The chemical problem at this site is one of matching. The target, a CENP-V/GFA domain-containing protein from Pseudomonadota, mixes greasy side chains with charged groups and exposed backbone, and a binder must repay any water it displaces with packing or new polar bonds. Every structure here, and every gain, loss or tie, is a computational estimate rather than a measurement.

Target sequence: MSTTNEYRGRCLCGAVSLTVKADNHDVGACHCNMCQTWGGGPLLALESVKEVKIDGEGEVTVFQSSDWAERGFCRQCGTHLFYRLRDGNHYAVPVGLVDRGEPWNFTAQIFIDEKPAFYDFANQTKNMTGQEVFEAFTGKA

Starting nanobody: QVQLQESGGGLVQAGGSLRLSCAVSGIKFSFFDMYWYRQAPGKQRELVAIIKDDGGTKYADSAKGRFTISRDNTKNTVYLQMDNLKPEDTAVYYCNAQVFFFHYWGQGTQVTVSS

Predicted starting complex, target first:
């Protein structure tokens, strides 16, 4: 059992590279309207990101997408690099950005109440509505 | 403000027992999987035990049969019962709460097992 794994990824043009540390191989999907707009589908991201190091930070455009979150992308090629909370080191890194061939486990779906009706994942996952995510993050019922 | 506060560490003789607690505030505890990790001096942090939000548990090989993780959602607290302690169990023990990409760490509690 590994406690920490290191993954590397590059944007399509190579101007930006990420080194990501995570404590497991779990992947989740976010179906919220912003993720759908941003990437044309659900955001499939690593769940346990503990650290992100960025090479080529000068090529990263960061857009504040809400009062609590930012989205980063390569200004040259548009590759989406991360979603992160502004309150700390909480990163969602697209799984497709990092090394492929890892034994990823698809374990969670959030904002399931905003998921378009035209698709479903067959995987058995822990599903949370947007309200349940909000309650988990804020401690409010 | 999310806070995870470990307690229950200390000095114990080999073969003895300790019960660690981690009190959690600032999150909806029942949604989170809870983890215990430990880190001995000069070593990498290692996973000890997991308890999922549904109560399912998993243990590292070094902990199986000796340690028991449990949770009380009414008290927002996770526990690690450590029995038959060995000097190799000496470490700082950390609790960690995780759901999706949300994860939070406690500050740790020292466990020292004397021979």
């Amino acid at each position: 059992m590994s406690t920490t794994n290191e993954y590397r990824g590059r944007c399509l043009c190579g101007a930006v590279s990420l080194t990501v540390k995570a404590d497991n191989h779990d992947v989740g999907a976010c179906h919220c309207n912003m993720c759908q707009t941003w990437g044309g589908g659900p955001l499939l991201a690593l769940e346990s990101v503990k650290e992100v190091k960025i090479d080529g930070e000068g090529e990263v455009t960061v857009f504040q997408s809400s009062d609590w979150a930012e989205r980063g992308f390569c200004r040259q090629c548009g590759t989406h690099l991360f979603y992160r909370l502004r309150d700390g080191n909480h990163y969602a890194v697209p799984v497709g950005l990092v090394d492929r061939g890892e034994p990823w486990n698809f374990t969670a779906q959030i904002f399931i109440d905003e998921k378009p009706a035209f698709y479903d994942f067959a995987n058995q996952t822990k599903n949370m509505t947007g309200q349940e995510v909000f309650e988990a993050f804020t401690g409010k019922a | 403000q999310v806070q995870l506060q470990e307690s229950g560490g200390g000095l114990v003789q080999a073969g003895g027992s300790l019960r660690l607690s981690c009190a959690v505030s600032g999150i909806k505890f029942s949604f989170f999987d809870m983890y215990w990790y430990r880190q001995a001096p000069g070593k990498q942090r290692e996973l000890v035990a997991i308890i999922k939000d549904d109560g399912g548990t998993k243990y590292a090989d070094s902990a199986k049969g000796r340690f028991t993780i449990s949770r009380d959602n009414t008290k927002n607290t996770v526990y690690l019962q450590m029995d038959n302690l060995k000097p190799e169990d000496t470490a700082v023990y950390y609790c960690n709460a995780q759901v999706f990409f949300f994860h939070y760490w406690g500050q740790g509690t020292q466990v020292t097992v004397s021979s």

Residues are numbered sequentially along each chain, not by an antibody scheme. All substitutions are in the binder, and each variant is built on the current lead, initially the starting nanobody.

## Variant 1

Problem: Does F31->L + F101->M enhance predicted affinity over the current lead?

Solution: No, it is comparable, and the lead stays. Both substitutions trade an aromatic ring for an aliphatic side chain, in CDR1 and CDR3 respectively. Neither design can be placed reliably on the target, so the tie says little about either position.

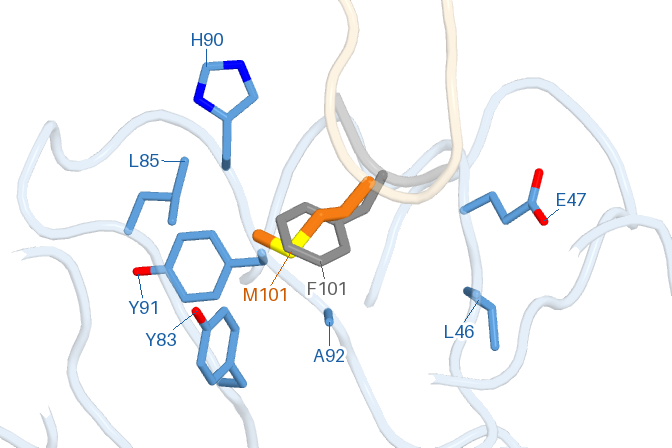
F101->M near target Y83, L85 and Y91, with the old side chain gray, the new one orange and target residues blue. Only one of the repeated predictions is pictured each time, with dashes for its possible hydrogen bonds; the text counts only contacts that most of the models share.

## Variant 2

Problem: Is Y104->H predicted to harm or help the complex?

Solution: It helps, and becomes the lead. The model now settles on a binding arrangement, yet H104, in CDR3, only grazes target A136 and F137. So little contact does not explain the gain; the smaller ring may act indirectly, through the shape of the loop.

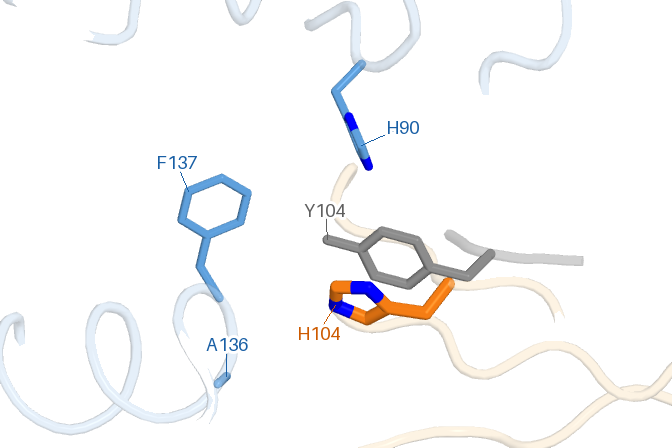
Y104->H with target H90, A136 and F137.

## Variant 3

Problem: A colleague expects F100->R to bind more poorly than the current lead. Do the predictions agree?

Solution: Yes, and by a large margin. In CDR3, F100 lies against target G28, A29, C30, E47 and I110, whereas with arginine no reliable complex emerges. Although E47 offers an opposite charge, this mostly nonpolar patch probably suits a ring far better than a group that is costly to strip of water.

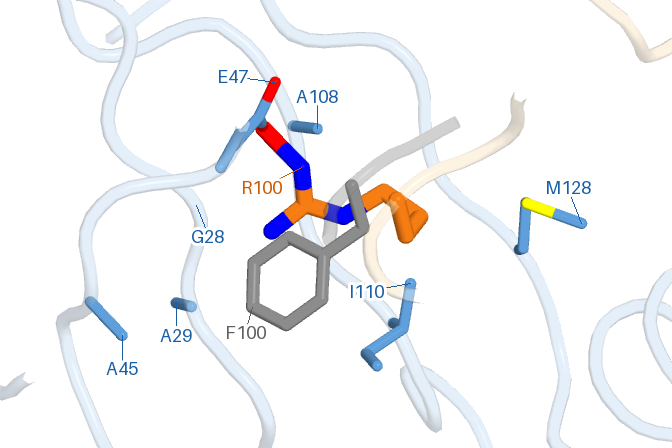
F100->R with target G28, A29, E47 and I110.

## Variant 4

Problem: Does F102->W + H103->S raise predicted affinity?

Solution: No, it is similar, and neither is kept. In CDR3, W102 retains the phenylalanine's contacts with target V133 and F137 while exchanging L85 for I110. S103 loses the histidine's packing against target H90 but preserves the hydrogen bond, which uses the binder's backbone. The changes may each be neutral, or may offset each other.

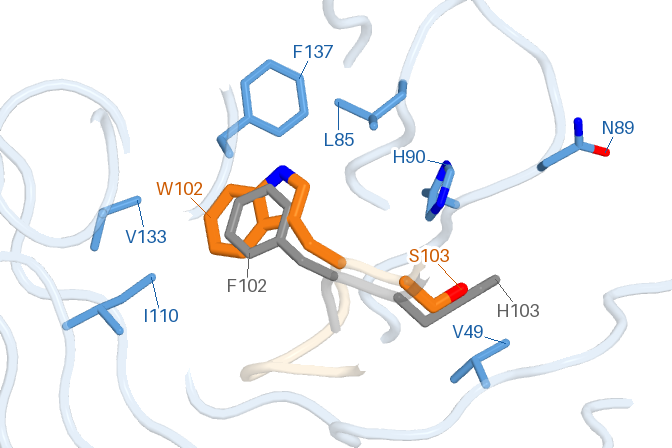
F102->W + H103->S with target H90, I110, V133 and F137.

## Variant 5

Problem: Is F31->Q + K52->D + F100->R harmful or helpful in the model?

Solution: Harmful, and the binder's placement becomes uncertain. In the lead, F31 rests on target M128 and E132, and K52, in CDR2, forms a salt bridge with target D26. Glutamine removes a ring, and aspartate could repel D26. However, F100->R is damaging alone, so the other substitutions cannot be judged separately.

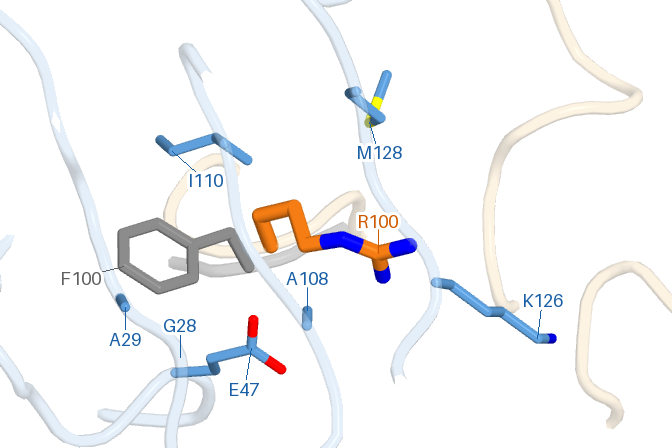
F100->R with target A29, E47, I110 and M128.

## Variant 6

Problem: Is a colleague right to expect weaker binding from D33->N + D53->T?

Solution: Yes, predicted binding falls, with no dependable arrangement left. In the lead, D53 in CDR2 packs against target K126 and forms a salt bridge with it, while D33 in CDR1 just brushes it. Removing both negative charges plausibly leaves that lysine without a partner, though their shares are unresolved.

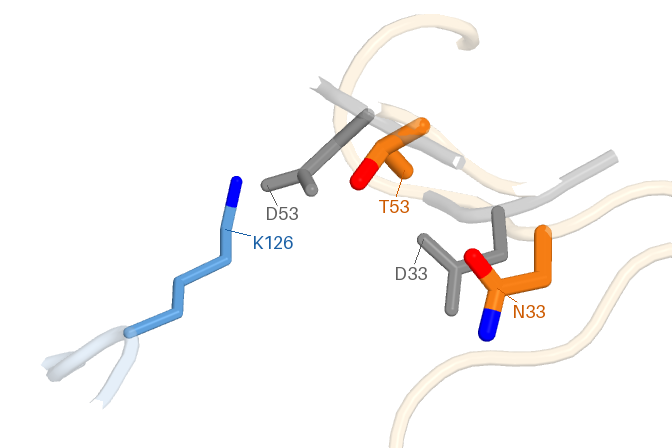
D33->N + D53->T with target K126.

## Variant 7

Problem: Does F100->G + F102->L improve on the lead's predicted affinity?

Solution: No, affinity is diminished, and the model cannot position the binder with confidence. Glycine removes the ring covering target A29 and I110, and loosens CDR3. Leucine offers less surface than F102 presents to target L85, V133 and F137. Lost nonpolar packing is the likely cause, at either position or both.

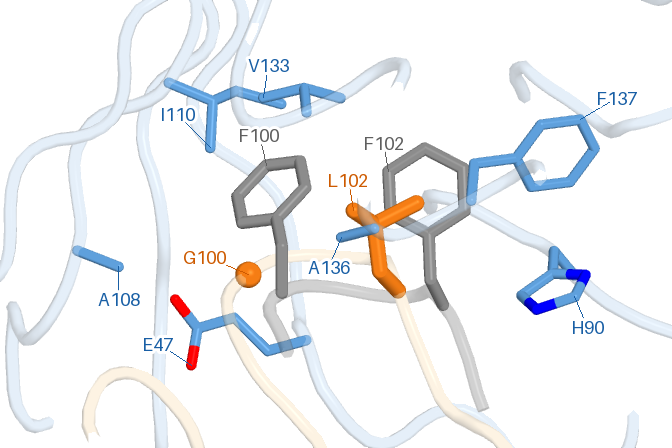
F100->G + F102->L with target I110, V133 and F137.

## Variant 8

Problem: Is F31->Y + D53->E expected to harm or help?

Solution: Neither; it is roughly neutral, and the lead stands. Y31 keeps the backbone hydrogen bond to target K126 and the packing on M128, trading E132 for A136. The longer E53 still touches K126 but loses the salt bridge. That bridge may be dispensable, or tyrosine may compensate.

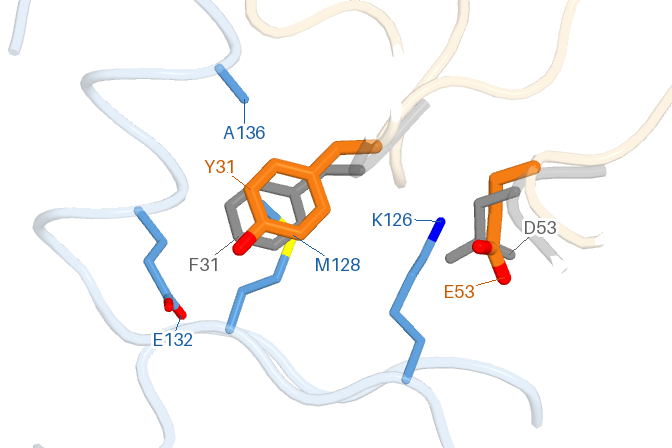
F31->Y + D53->E with target K126, M128, E132 and A136.

## Variant 9

Problem: A colleague thinks V99->L weakens binding. What is predicted?

Solution: Binding is comparable, so it is not adopted. In CDR3, leucine keeps valine's contact with target M128 and also reaches F137. Binder K28, F31 and F32 gain contacts with target A136 or F137, but binder K52 loses its salt bridge, F102 leaves target V133, and framework L47 leaves target T3. Gains and losses apparently cancel.

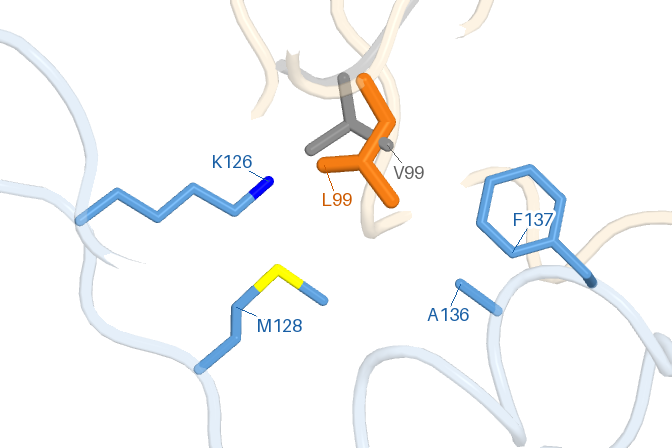
V99->L with target M128, A136 and F137.

## Variant 10

Problem: Does F31->Y + V99->L + F102->W show enhanced predicted affinity?

Solution: Yes, and all three are carried forward. Y31 adds target A136 while holding K126, M128 and E132, L99 adds F137, and W102 swaps L85 for I110. Binder K28 also gains a backbone-to-backbone hydrogen bond with target A136, and binder F32 meets F137. Each substitution has appeared in a neutral variant, so the benefit may come from larger side chains jointly filling the space beside the target's helix.

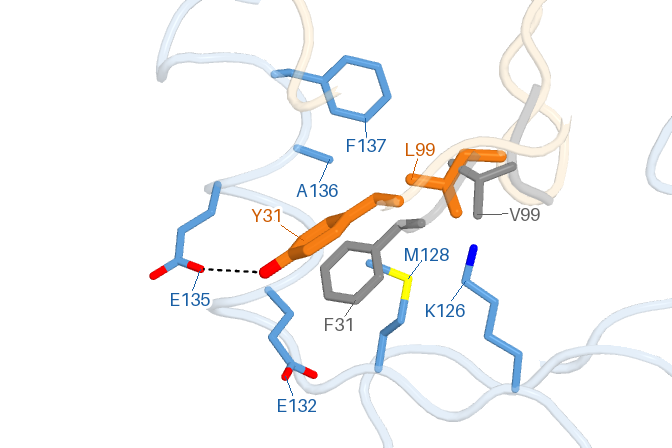
F31->Y + V99->L with target M128, E132, A136 and F137.

## Variant 11

Problem: Is F32->W harmful or helpful to the modelled complex?

Solution: Helpful, giving a new lead. In CDR1, tryptophan keeps phenylalanine's packing on target A136 and F137 and adds a hydrogen bond to the A136 backbone. Its ring NH, which phenylalanine lacks, probably satisfies a carbonyl near the end of the helix.

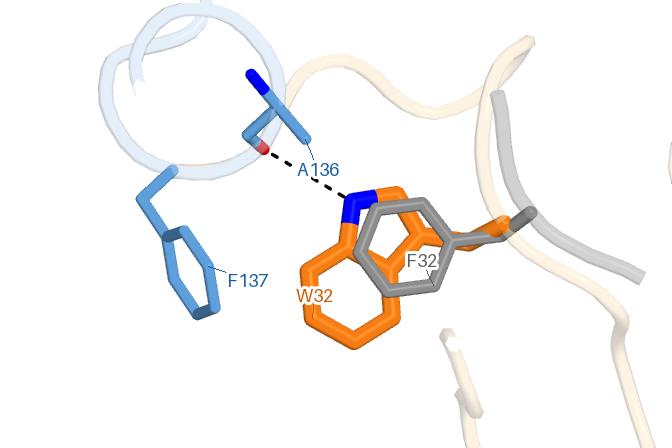
F32->W with target A136 and F137.

## Variant 12

Problem: Is a colleague correct that I27->K + W32->T + N96->D should bind more poorly?

Solution: Yes, far more poorly by prediction, with no trustworthy complex. In the lead, I27 in CDR1 only skims target A136, F137 and G139, and N96 in CDR3 skims target K50. Losing the packing and hydrogen bond of W32 is the natural suspect, but the new charges may contribute too.

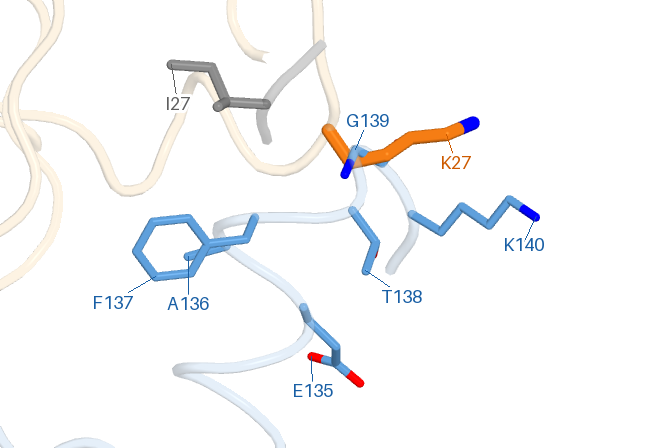
I27->K near target A136, F137 and G139, with the variant laid onto the earlier design's pose.

## Variant 13

Problem: Does Q98->W strengthen predicted binding?

Solution: No, it weakens it. In CDR3, Q98 touches target S48 and hydrogen-bonds to K50 and the E47 backbone. Tryptophan lies against E47, S48 and V49 without those bonds, and binder W105 loses contact with target K50. This polar edge seems to value polar partners over bulk.

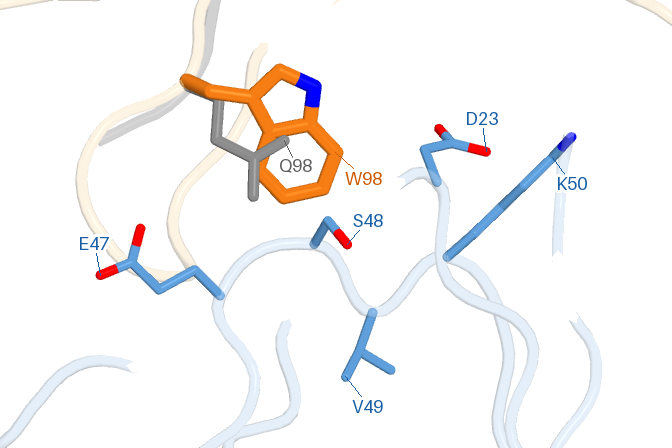
Q98->W with target E47, S48, V49 and K50.

## Variant 14

Problem: Is G26->P + F101->R predicted to harm or help?

Solution: It harms greatly. F101 nestles among target Y83, L85, H90, Y91 and A92; of these, arginine keeps only Y83 and A92, though its backbone bonds to that of target E47. Nearby packing shifts, with binder F100 trading target C30 for A108. Position 26 in CDR1 hardly touches the target either way. A charge in the aromatic pocket is a likely cause, but proline could also strain CDR1.

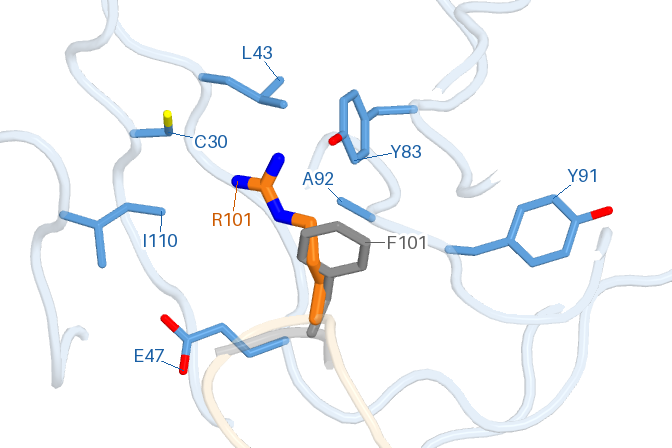
F101->R with target E47, Y83, Y91 and A92.

## Variant 15

Problem: A colleague expects K28->N + Q98->R to lose affinity. Does it?

Solution: No, it is predicted to bind more strongly and becomes the lead. Binder N28 keeps the backbone bond to target A136, gives up A141, and adds a hydrogen bond to the E135 backbone. R98 leaves target E47, S48 and K50 for a salt bridge with D23. Elsewhere, binder Y31 and F101 gain packing, W32 loses some, and binder Y35 and Y37 lose hydrogen bonds to target N24 and D23. The new polar pairings plausibly outweigh the losses, but neither substitution is tested alone.

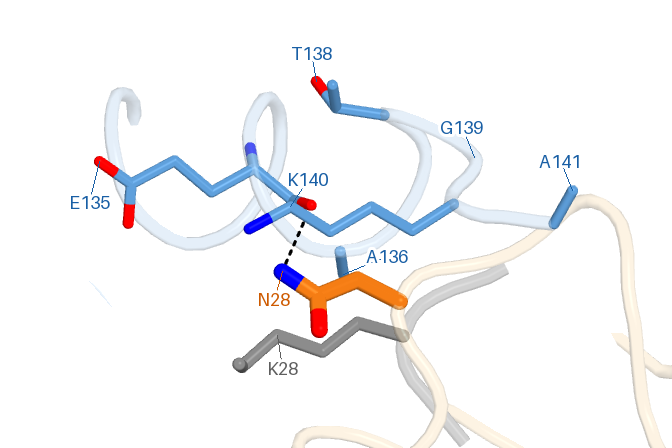
K28->N with target E135, A136 and A141.

## Variant 16

Problem: Does L99->D + F101->S + H103->E enhance predicted affinity?

Solution: No, it drops sharply, and no convincing placement remains. Aspartate replaces a greasy contact with target M128, serine removes the ring lying against target Y83 and Y91, and glutamate replaces a histidine that packs on target H90 and bonds to the N89 backbone. Trading CDR3 packing for polarity probably explains the fall, though no single substitution can be blamed.

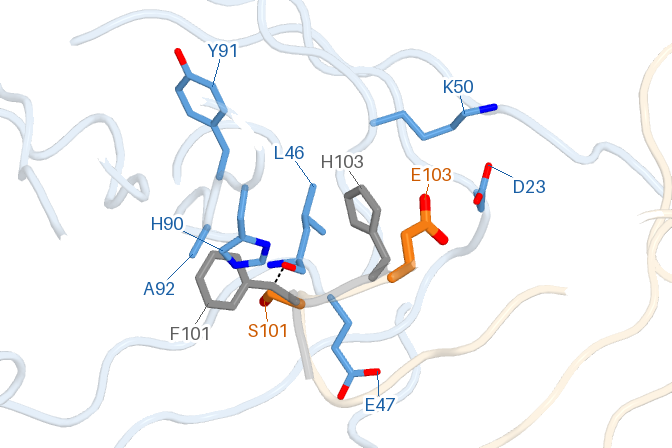
F101->S + H103->E with target E47, H90, Y91 and A92.

## What the predictions favor

The best design overall is variant 15, carrying K28->N + F31->Y + F32->W + Q98->R + V99->L + F102->W + Y104->H. It is predicted to bind far better than the start, with a confidently modelled interface.

Final sequence: QVQLQESGGGLVQAGGSLRLSCAVSGINFSYWDMYWYRQAPGKQRELVAIIKDDGGTKYADSAKGRFTISRDNTKNTVYLQMDNLKPEDTAVYYCNARLFFWHHWGQGTQVTVSS

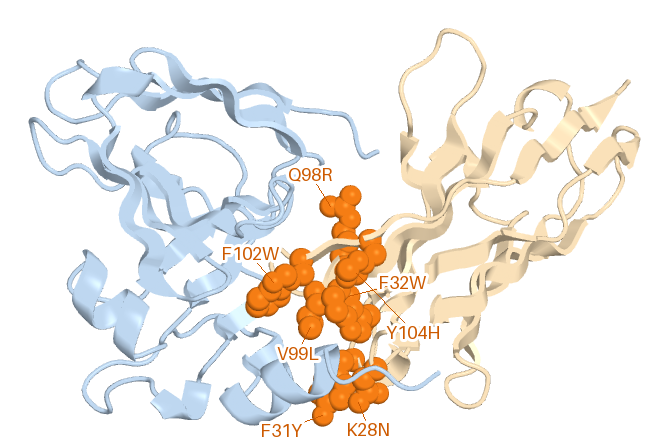
The final complex, with the target pale blue, the binder pale orange and side chains that differ from the start as orange spheres.

The predictions favor a hydrophobic CDR3 core: F100 over target G28, A29 and I110, F101 among target Y83, L85 and Y91, and W102 against target I110, V133 and F137, with L99 on target M128. Binder H103 bonds to target N89 and H90, and histidine is preferred to tyrosine at binder position 104 for reasons the contacts leave open.

Along the target's helix, they favor CDR1 side chains that combine packing with hydrogen bonding: N28, Y31 and W32, meeting target E135, A136 and F137. At the rim, they favor complementary charges, with binder D33 and D53 facing target K126 and binder R98 facing target D23.

The clearest things to avoid are arginine at binder position 100 and tryptophan at 98. Combined substitutions also warn, less specifically, against neutralizing both aspartates and against small or charged replacements for the rings at binder positions 32 and 100 to 102.